# Nanobody variants against a MazG domain protein

The target is a MazG nucleotide pyrophosphohydrolase domain-containing protein from Clostridiaceae.

Target sequence: MGIKDLVKDAHNNAKNHGFWEDWERIEQLENMAINISKDGEKQVKIDKCNAIATRLMLIVSEVSEALEGIRKDNIDNFKEELADIVIRVADLAGGLDINLEKQIKNKMDKNKYRPYKHGKTF

Starting nanobody (VHH), numbered sequentially along the chain: DVQLVESGGGLVQPGGSLRLSCAASGRTSSIKKMGWFRQAPGKEREFIGAIKWFSGYTYYALSEKGRFTISRDNSKNTLYLQMNSLRPEDTAVYYCAAAVNILKTDRFYAYWGQGTLVTVSS

Folding the sequences together gives this model.
């Protein structure tokens, strides 16, 4: 499975289970009310930012579960939580219409020419 | 800096069809979403539908009854609106618009074309 397919599949599954209804309502409001006040435009932006922040925090929750898997010596749970982290990142990228594969490729190409330890201790 | 130019408007009889085009030029790599709008005489501008530029996902206003189809040609940076079964109430100036940042607070669609007139009359 390539990254493009992973992004598509993860996001379609999340959408089909209703996890993007908040975002879809925001987008419909945005397009239907193109002449809304500046205050209304600001509120739509805030709502979008909050929807993204919530999904970022759900990724962090999976990271925390992965850590607990190691702390409890539950390697199977740790492996499962690593998959959940990747799936949630892919879903978020799909929902925001991000070409995640291209972003990863560009970043990996840049990383080839990085100084030793990024100029940092770690 | 994106420039948008609509074409394909004109006079058509009820029941007829028209295909509108919107050619994008300038900094087109920044386009994230494009949409079609219309404004009938004496009415507010209304949303018809949009396409997310990377995925090609299309969506339409809730009031849309399935007579209009949005498509794109990425190689030509061109957005299309196929209109079928046209009625006199479809008479309006049709605009295309482009969004370059889905999180901007100052405008949802930053760039607009000049509009093309569609008249549906016997």
């Amino acid at each position: 499975m390539g990254i493009k397919d992973l992004v598509k599949d993860a996001h379609n599954n999340a959408k089909n289970h209703g996890f993007w209804e908040d975002w879809e309502r925001i987008e419909q409001l945005e397009n239907m009310a193109i002449n809304i006040s500046k205050d209304g435009e600001k509120q739509v932006k805030i709502d979008k930012c909050n929807a993204i922040a919530t999904r970022l925090m759900l990724i962090v929750s999976e990271v925390s579960e992965a850590l607990e898997g190691i702390r409890k010596d539950n390697i199977d749970n740790f492996k499962e939580e690593l998959a959940d982290i990747v799936i949630r990142v892919a879903d978020l990228a799909g929902g925001l219409d991000i070409n995640l594969e291209k972003q990863i490729k560009n970043k990996m190409d840049k990383n080839k020419y990085r100084p030793y330890k990024h100029g940092k201790t770690f | 800096d994106v420039q948008l130019v609509e074409s394909g408007g004109g006079l058509v009889q009820p029941g007829g069809s028209l295909r509108l085009s919107c050619a994008a030029s300038g900094r087109t790599s920044s386009i994230k979403k494009m949409g079609w709008f219309r404004q009938a005489p004496g009415k507010e501008r209304e949303f018809i539908g949009a396409i997310k530029w990377f995925s090609g996902y299309t969506y339409y206003a809730l009031s849309e009854k399935g007579r209009f189809t949005i498509s794109r040609d990425n190689s030509k940076n061109t957005l299309y609106l196929q209109m079928n079964s046209l009625r006199p109430e479809d008479t309006a100036v049709y605009y295309c618009a482009a969004a370059v940042n889905i999180l901007k607070t100052d405008r949802f669609y930053a760039y607009w074309g000049q509009g093309t007139l569609v008249t549906v009359s016997s």

Structures and outcomes alike are computed, so each verdict rests on a prediction and not on a measurement.

## CDR2 and the target's Asp97 loop

Problem. Is the S55K variant of the nanobody predicted to be a stronger binder?

Solution. No, it is predicted to be weaker. The binder's Ser55 makes two hydrogen bonds to target Asp97, one through the backbone. Lysine might seem a natural partner for aspartate, but the variant cannot be placed reliably on the target. Its long side chain may not fit where serine does.

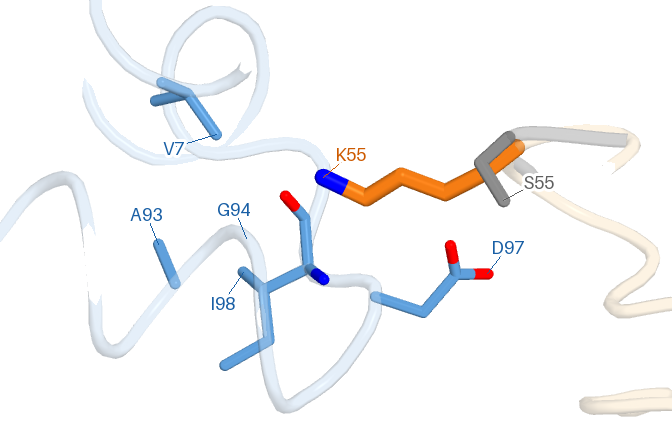
S55K laid onto the earlier design's pose, with the old side chain gray, the new one orange and target residues, including Gly94, Asp97 and Ile98, blue. Dashes in these pictures mark polar contacts in a single prediction; the text goes by what most predictions agree on, which may be fewer bonds.

Problem. Is predicted binding to the target enhanced by the K52Y variant?

Solution. Yes, enhanced. The binder's Lys52 forms a salt bridge with target Glu27 and rests against Asp97. Tyrosine keeps the Asp97 contact and hydrogen-bonds to target Trp23 and Glu27, while binder Lys33 and Tyr59 also engage Glu27. This wider polar network seems to outweigh a new close approach between binder Lys33 and target Lys48, both positive. K52Y is carried forward.

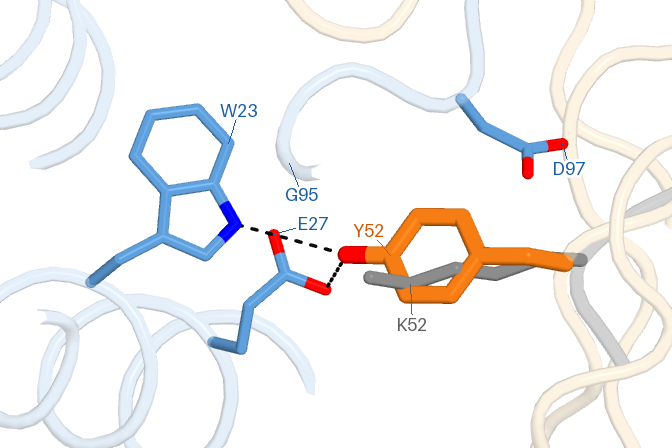
K52Y with target Trp23, Glu27, Gly95 and Asp97.

Problem. Describe how the S55R variant is expected to bind compared with the running best.

Solution. It is expected to bind far more weakly. The serine that hydrogen-bonds to target Asp97 is gone, and no dependable binding arrangement emerges. As with lysine, opposite charge apparently cannot make up for a much longer side chain.

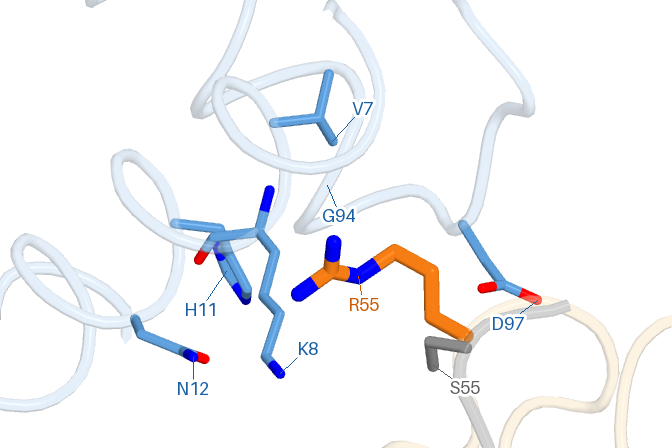
S55R with target residues including Val7, His11, Gly94 and Asp97.

Problem. Answer with up, down, or flat: how does the F54N variant affect predicted binding?

Solution. Down, by a large margin. The binder's Phe54 lies across target Asp97, Ile98 and Asn99, with a backbone hydrogen bond to Asp97. The variant's placement is too uncertain to read contacts from, but a small, polar asparagine probably cannot cover this loop as the ring does.

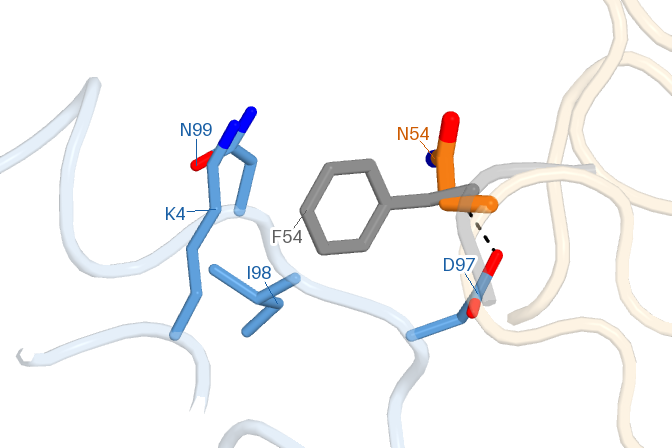
F54N with target Lys4, Asp97, Ile98 and Asn99.

## CDR1 beside the same loop

Problem. Statement: K32Y would impair predicted recognition of the target. True?

Solution. Not true; recognition is predicted to improve. The binder's Lys32 only grazes target Asp97, whereas tyrosine settles against it, plausibly because a flat ring offers more packing surface than a flexible chain. Elsewhere, binder Leu103 gains contact with target Cys49, and binder Tyr52 loses its hydrogen bond to target Trp23. K32Y joins K52Y in the running best.

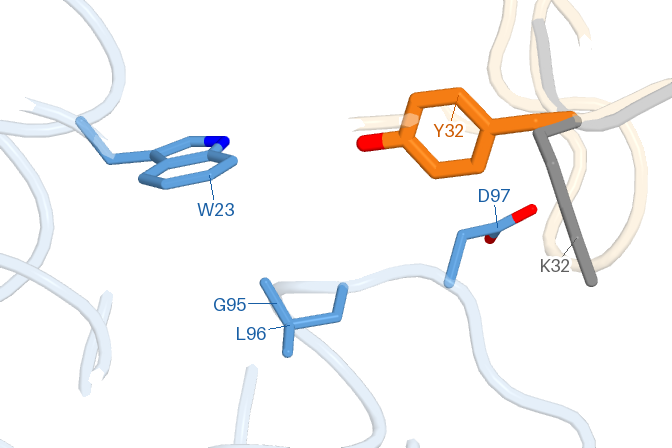
K32Y with target Trp23, Gly95, Leu96 and Asp97.

## CDR3 along the target's helices

Problem. Is the T105Q variant predicted to be a stronger binder?

Solution. No, it is predicted to bind about as well. The binder's Thr105 leans on target Lys45, and glutamine makes a backbone hydrogen bond to that residue instead. The trade appears even, and threonine stays.

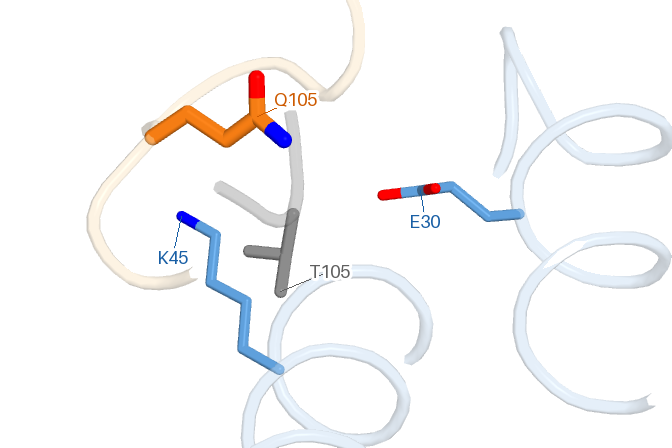
T105Q, with the old binder laid onto the new pose, beside target Glu30 and Lys45.

Problem. Is modelled binding enhanced by the R107K variant?

Solution. No, essentially unaltered. The binder's Arg107 hydrogen-bonds to the backbone of target Ile34, while lysine only brushes target Glu41. Losing that bond seems to cost little in this design, perhaps because the positive charge remains. Arginine is retained.

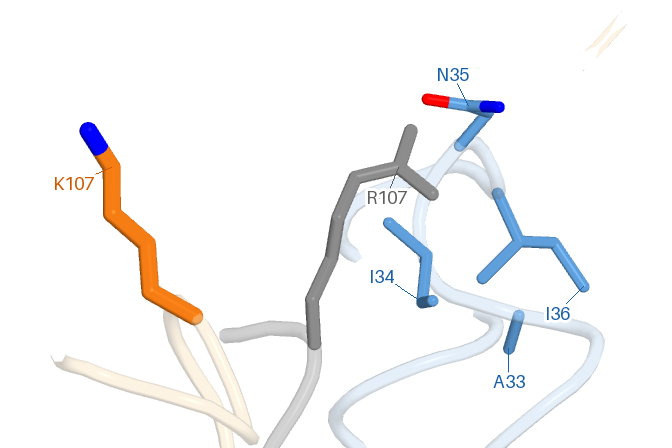
R107K with target Ala33, Ile34, Asn35 and Ile36.

Problem. Describe how the K104G variant is predicted to bind compared with the running best.

Solution. It is predicted to bind far more tightly. The binder's Lys104 has no lasting contact with the target, and glycine scarcely reaches target Lys45, so direct contacts do not explain the gain. Glycine may let CDR3 bend more favorably, or it may help to remove a positive charge near a lysine-rich helix.

Other contacts shift too. Binder Tyr52 regains its bond to target Trp23 and packs against Glu27, and binder Ile102 meets target Ile98. Binder Tyr32 loses its packing against target Asp97, while binder Lys33 and Tyr59 lose their polar links to target Glu27. The running best now carries K32Y/K52Y/K104G.

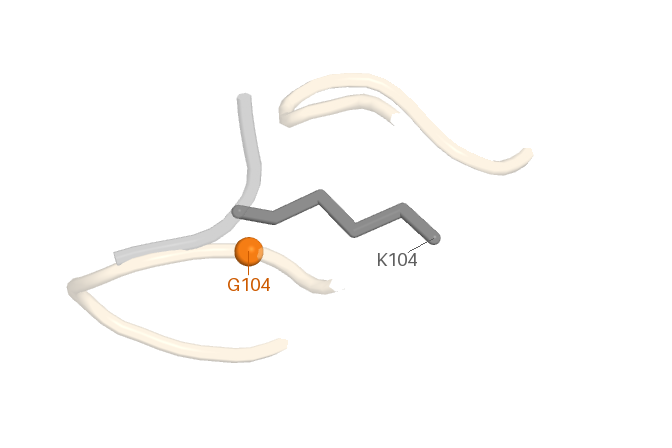
K104G, with no target residue near enough to be drawn.

## CDR1 and CDR2 around target Leu96 and Asp97

Problem. Up, down, or flat: how does the S55G variant affect computed binding?

Solution. Down. Glycine keeps the backbone hydrogen bond to target Asp97 but has no hydroxyl to make the second bond. Binder Tyr52 and Ile102 also lose packing against target Glu27 and Ile98, respectively. Small size alone seems insufficient at this position.

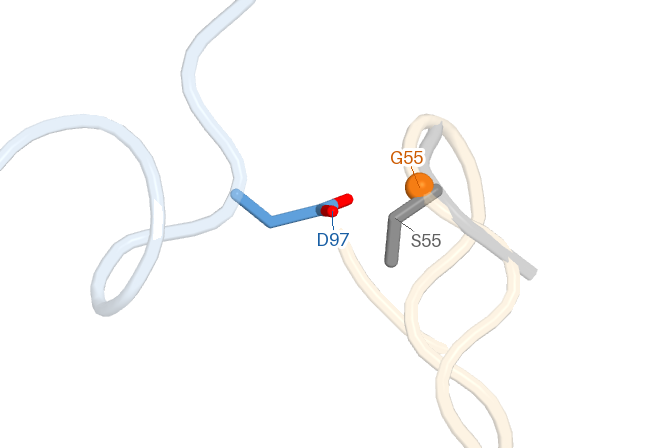
S55G with target Asp97.

Problem. Statement: Y32M would impair predicted recognition of the target. True?

Solution. True, and the predicted loss is large. In the running best, binder Tyr32 rests on target Leu96, whereas methionine only skims Leu96 and Asp97. Other losses include the salt bridge from binder Asp106 to target Lys38. Since both lysine and methionine fare worse than tyrosine, a broad, rigid ring probably suits this surface better than a flexible chain.

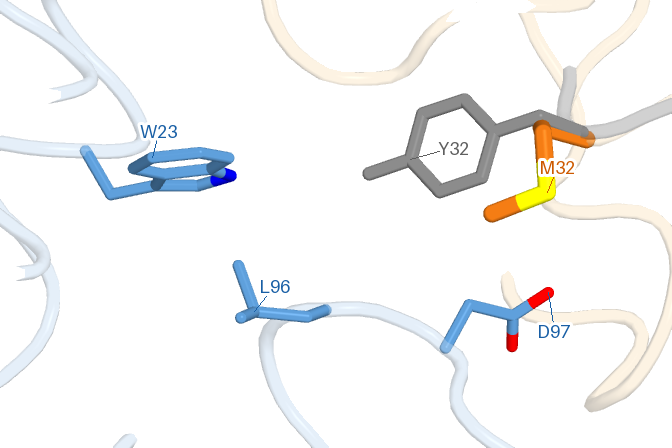
Y32M with target Trp23, Leu96 and Asp97.

Problem. Is the S55H variant expected to be a stronger binder?

Solution. No, it is expected to be much weaker. Histidine keeps the backbone bond to target Asp97, packs against that residue and bonds to the backbone of Ile98. However, serine's second bond to Asp97 disappears, as does the packing of binder Phe54 against it. The ring may disturb its neighbor, and its added contacts do not appear to compensate.

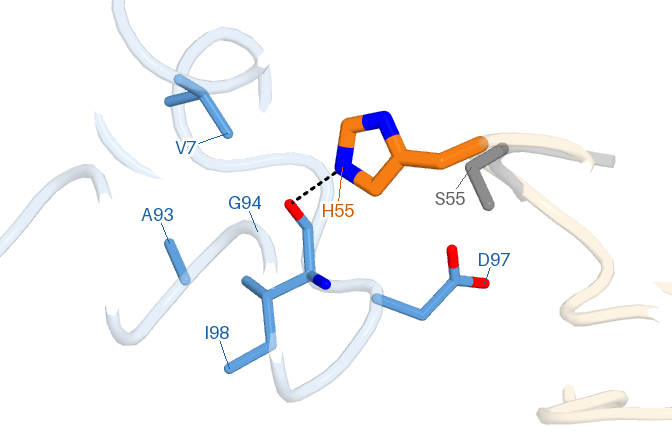
S55H with target residues including Gly94, Asp97 and Ile98.

## CDR3 and the target surface from Glu27 to Ile52

Problem. Is predicted binding enhanced by the F108Y variant?

Solution. No, greatly diminished. The binder's Phe108 sits against target Glu30 and makes a backbone hydrogen bond to Glu41. Tyrosine keeps the Glu30 contact and bonds to target Glu27, but the Glu41 bond is lost. So are the salt bridge from binder Lys33 to target Glu30 and the contacts of binder Glu44 and Arg45 with target Asn35. Accommodating the extra hydroxyl may shift the surrounding interface.

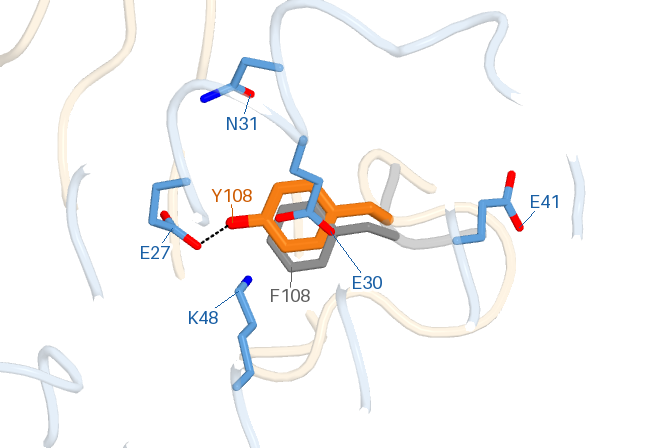
F108Y with target residues including Glu27, Glu30 and Glu41.

Problem. Describe how the Y109L variant is modelled to bind compared with the running best.

Solution. It is modelled to bind more weakly. The binder's Tyr109 both packs against target Asn31 and hydrogen-bonds to it, while leucine hardly reaches it. An amide can lie against a ring and pair with a hydroxyl, and leucine offers neither, which likely accounts for the loss.

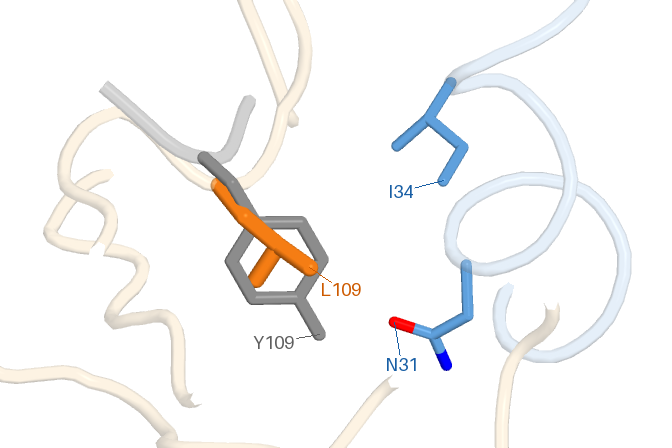
Y109L with target Asn31 and Ile34.

Problem. Answer with up, down, or flat: how does the R107N variant affect predicted binding?

Solution. Down. In the present running best, binder Arg107 forms a salt bridge with target Glu41, lies against Lys38 and Glu41, and bonds to the backbone of Ile36. Asparagine holds no stable contact with the target, presumably because it lacks both the reach and the charge.

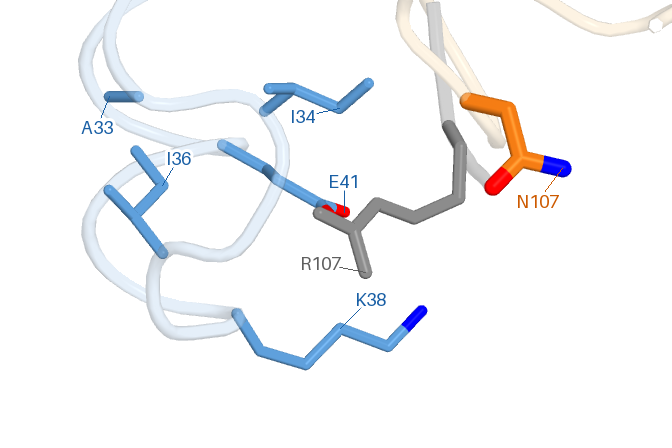
R107N with target residues including Ile36, Lys38 and Glu41.

Problem. Statement: L103W would impair computed recognition of the target. True?

Solution. True, recognition is predicted to suffer. The binder's Leu103 fits against target Lys45, Lys48 and Cys49. Tryptophan keeps Cys49 and reaches target Ile52 but gives up both lysines, and binder Arg107 loses its bond to target Ile36. The bulky indole probably fits this stretch of helix less well than leucine.

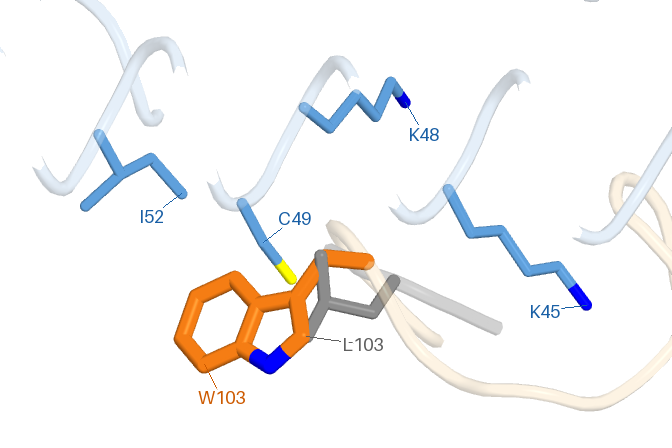
L103W with target Lys45, Lys48, Cys49 and Ile52.

Problem. Is the F108L variant predicted to be a stronger binder?

Solution. No, it is predicted to be weaker. Leucine preserves phenylalanine's contact with target Glu30 and packs against Glu41, but lacks the backbone bond to Glu41. Together with the tyrosine variant, this suggests that the site favors a plain aromatic ring, which may position the backbone for that bond.

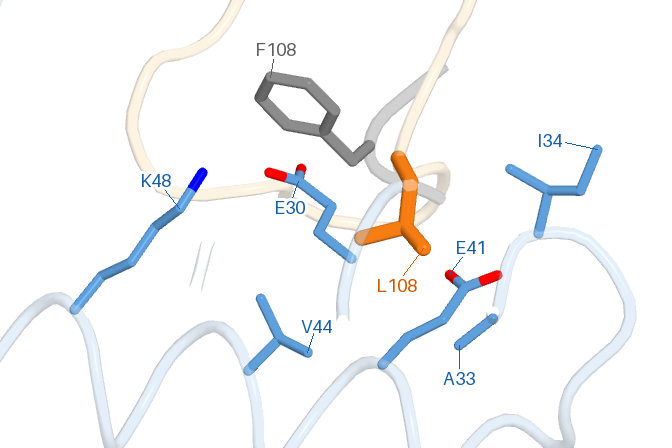
F108L with target residues including Glu30, Glu41 and Val44.

Problem. Is predicted binding to the target enhanced by the R107M variant?

Solution. No, sharply diminished. Methionine makes only glancing contact with target Glu41, losing arginine's salt bridge and its contacts with target Ile36 and Lys38. Both neutral replacements fare worse while lysine holds level, which points to positive charge as important, although the lysine comparison comes from a design without K104G.

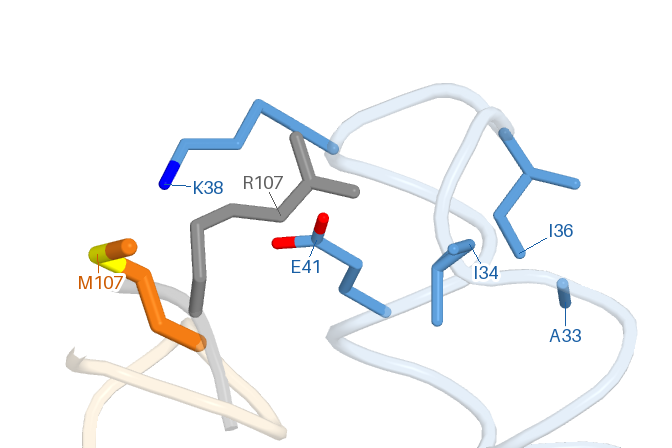
R107M with target residues including Ile36, Lys38 and Glu41.

## The interface as a whole

The best design in the series is K32Y/K52Y/K104G. It is predicted to bind far better than the starting nanobody, and its interface is modelled with confidence.

Final sequence: DVQLVESGGGLVQPGGSLRLSCAASGRTSSIYKMGWFRQAPGKEREFIGAIYWFSGYTYYALSEKGRFTISRDNSKNTLYLQMNSLRPEDTAVYYCAAAVNILGTDRFYAYWGQGTLVTVSS

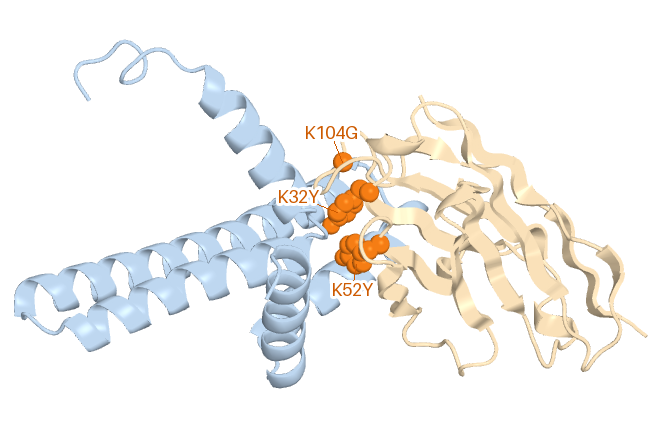
The whole final complex, with the target pale blue, the binder pale orange and the side chains that differ from the start as orange spheres.

Around the target's Asp97 loop, the predictions favor aromatic binder residues beside one small polar one. Tyr32 covers target Leu96, Tyr52 links target Trp23, Glu27 and Asp97, and Phe54 spans the loop. Ser55 hydrogen-bonds to target Asp97 and ranks above all four of its replacements.

Along the target's helices, they favor a moderately sized hydrophobic side chain at binder position 103, glycine over lysine at 104, a long, positive side chain at 107 facing target Glu41, phenylalanine at 108 against target Glu30, and tyrosine at 109 against target Asn31. Position 105 accepts threonine or glutamine. The binder's framework residues Phe37, Arg45 and Trp112 surround target Ile34, and binder Lys33 pairs with target Glu30, though no variant tests these positions.

The predictions disfavor enlarging binder Ser55 or removing its hydroxyl, giving up the rings at 32, 54, 108 or 109, adding a hydroxyl at 108, placing tryptophan at 103, and neutralizing 107. They also caution against judging by one new contact, since the salt bridge from binder Lys33 to target Glu27 appears in better and worse variants alike. What they favor is side chains that fit their own sites while leaving both CDR2 and CDR3 seated on the target.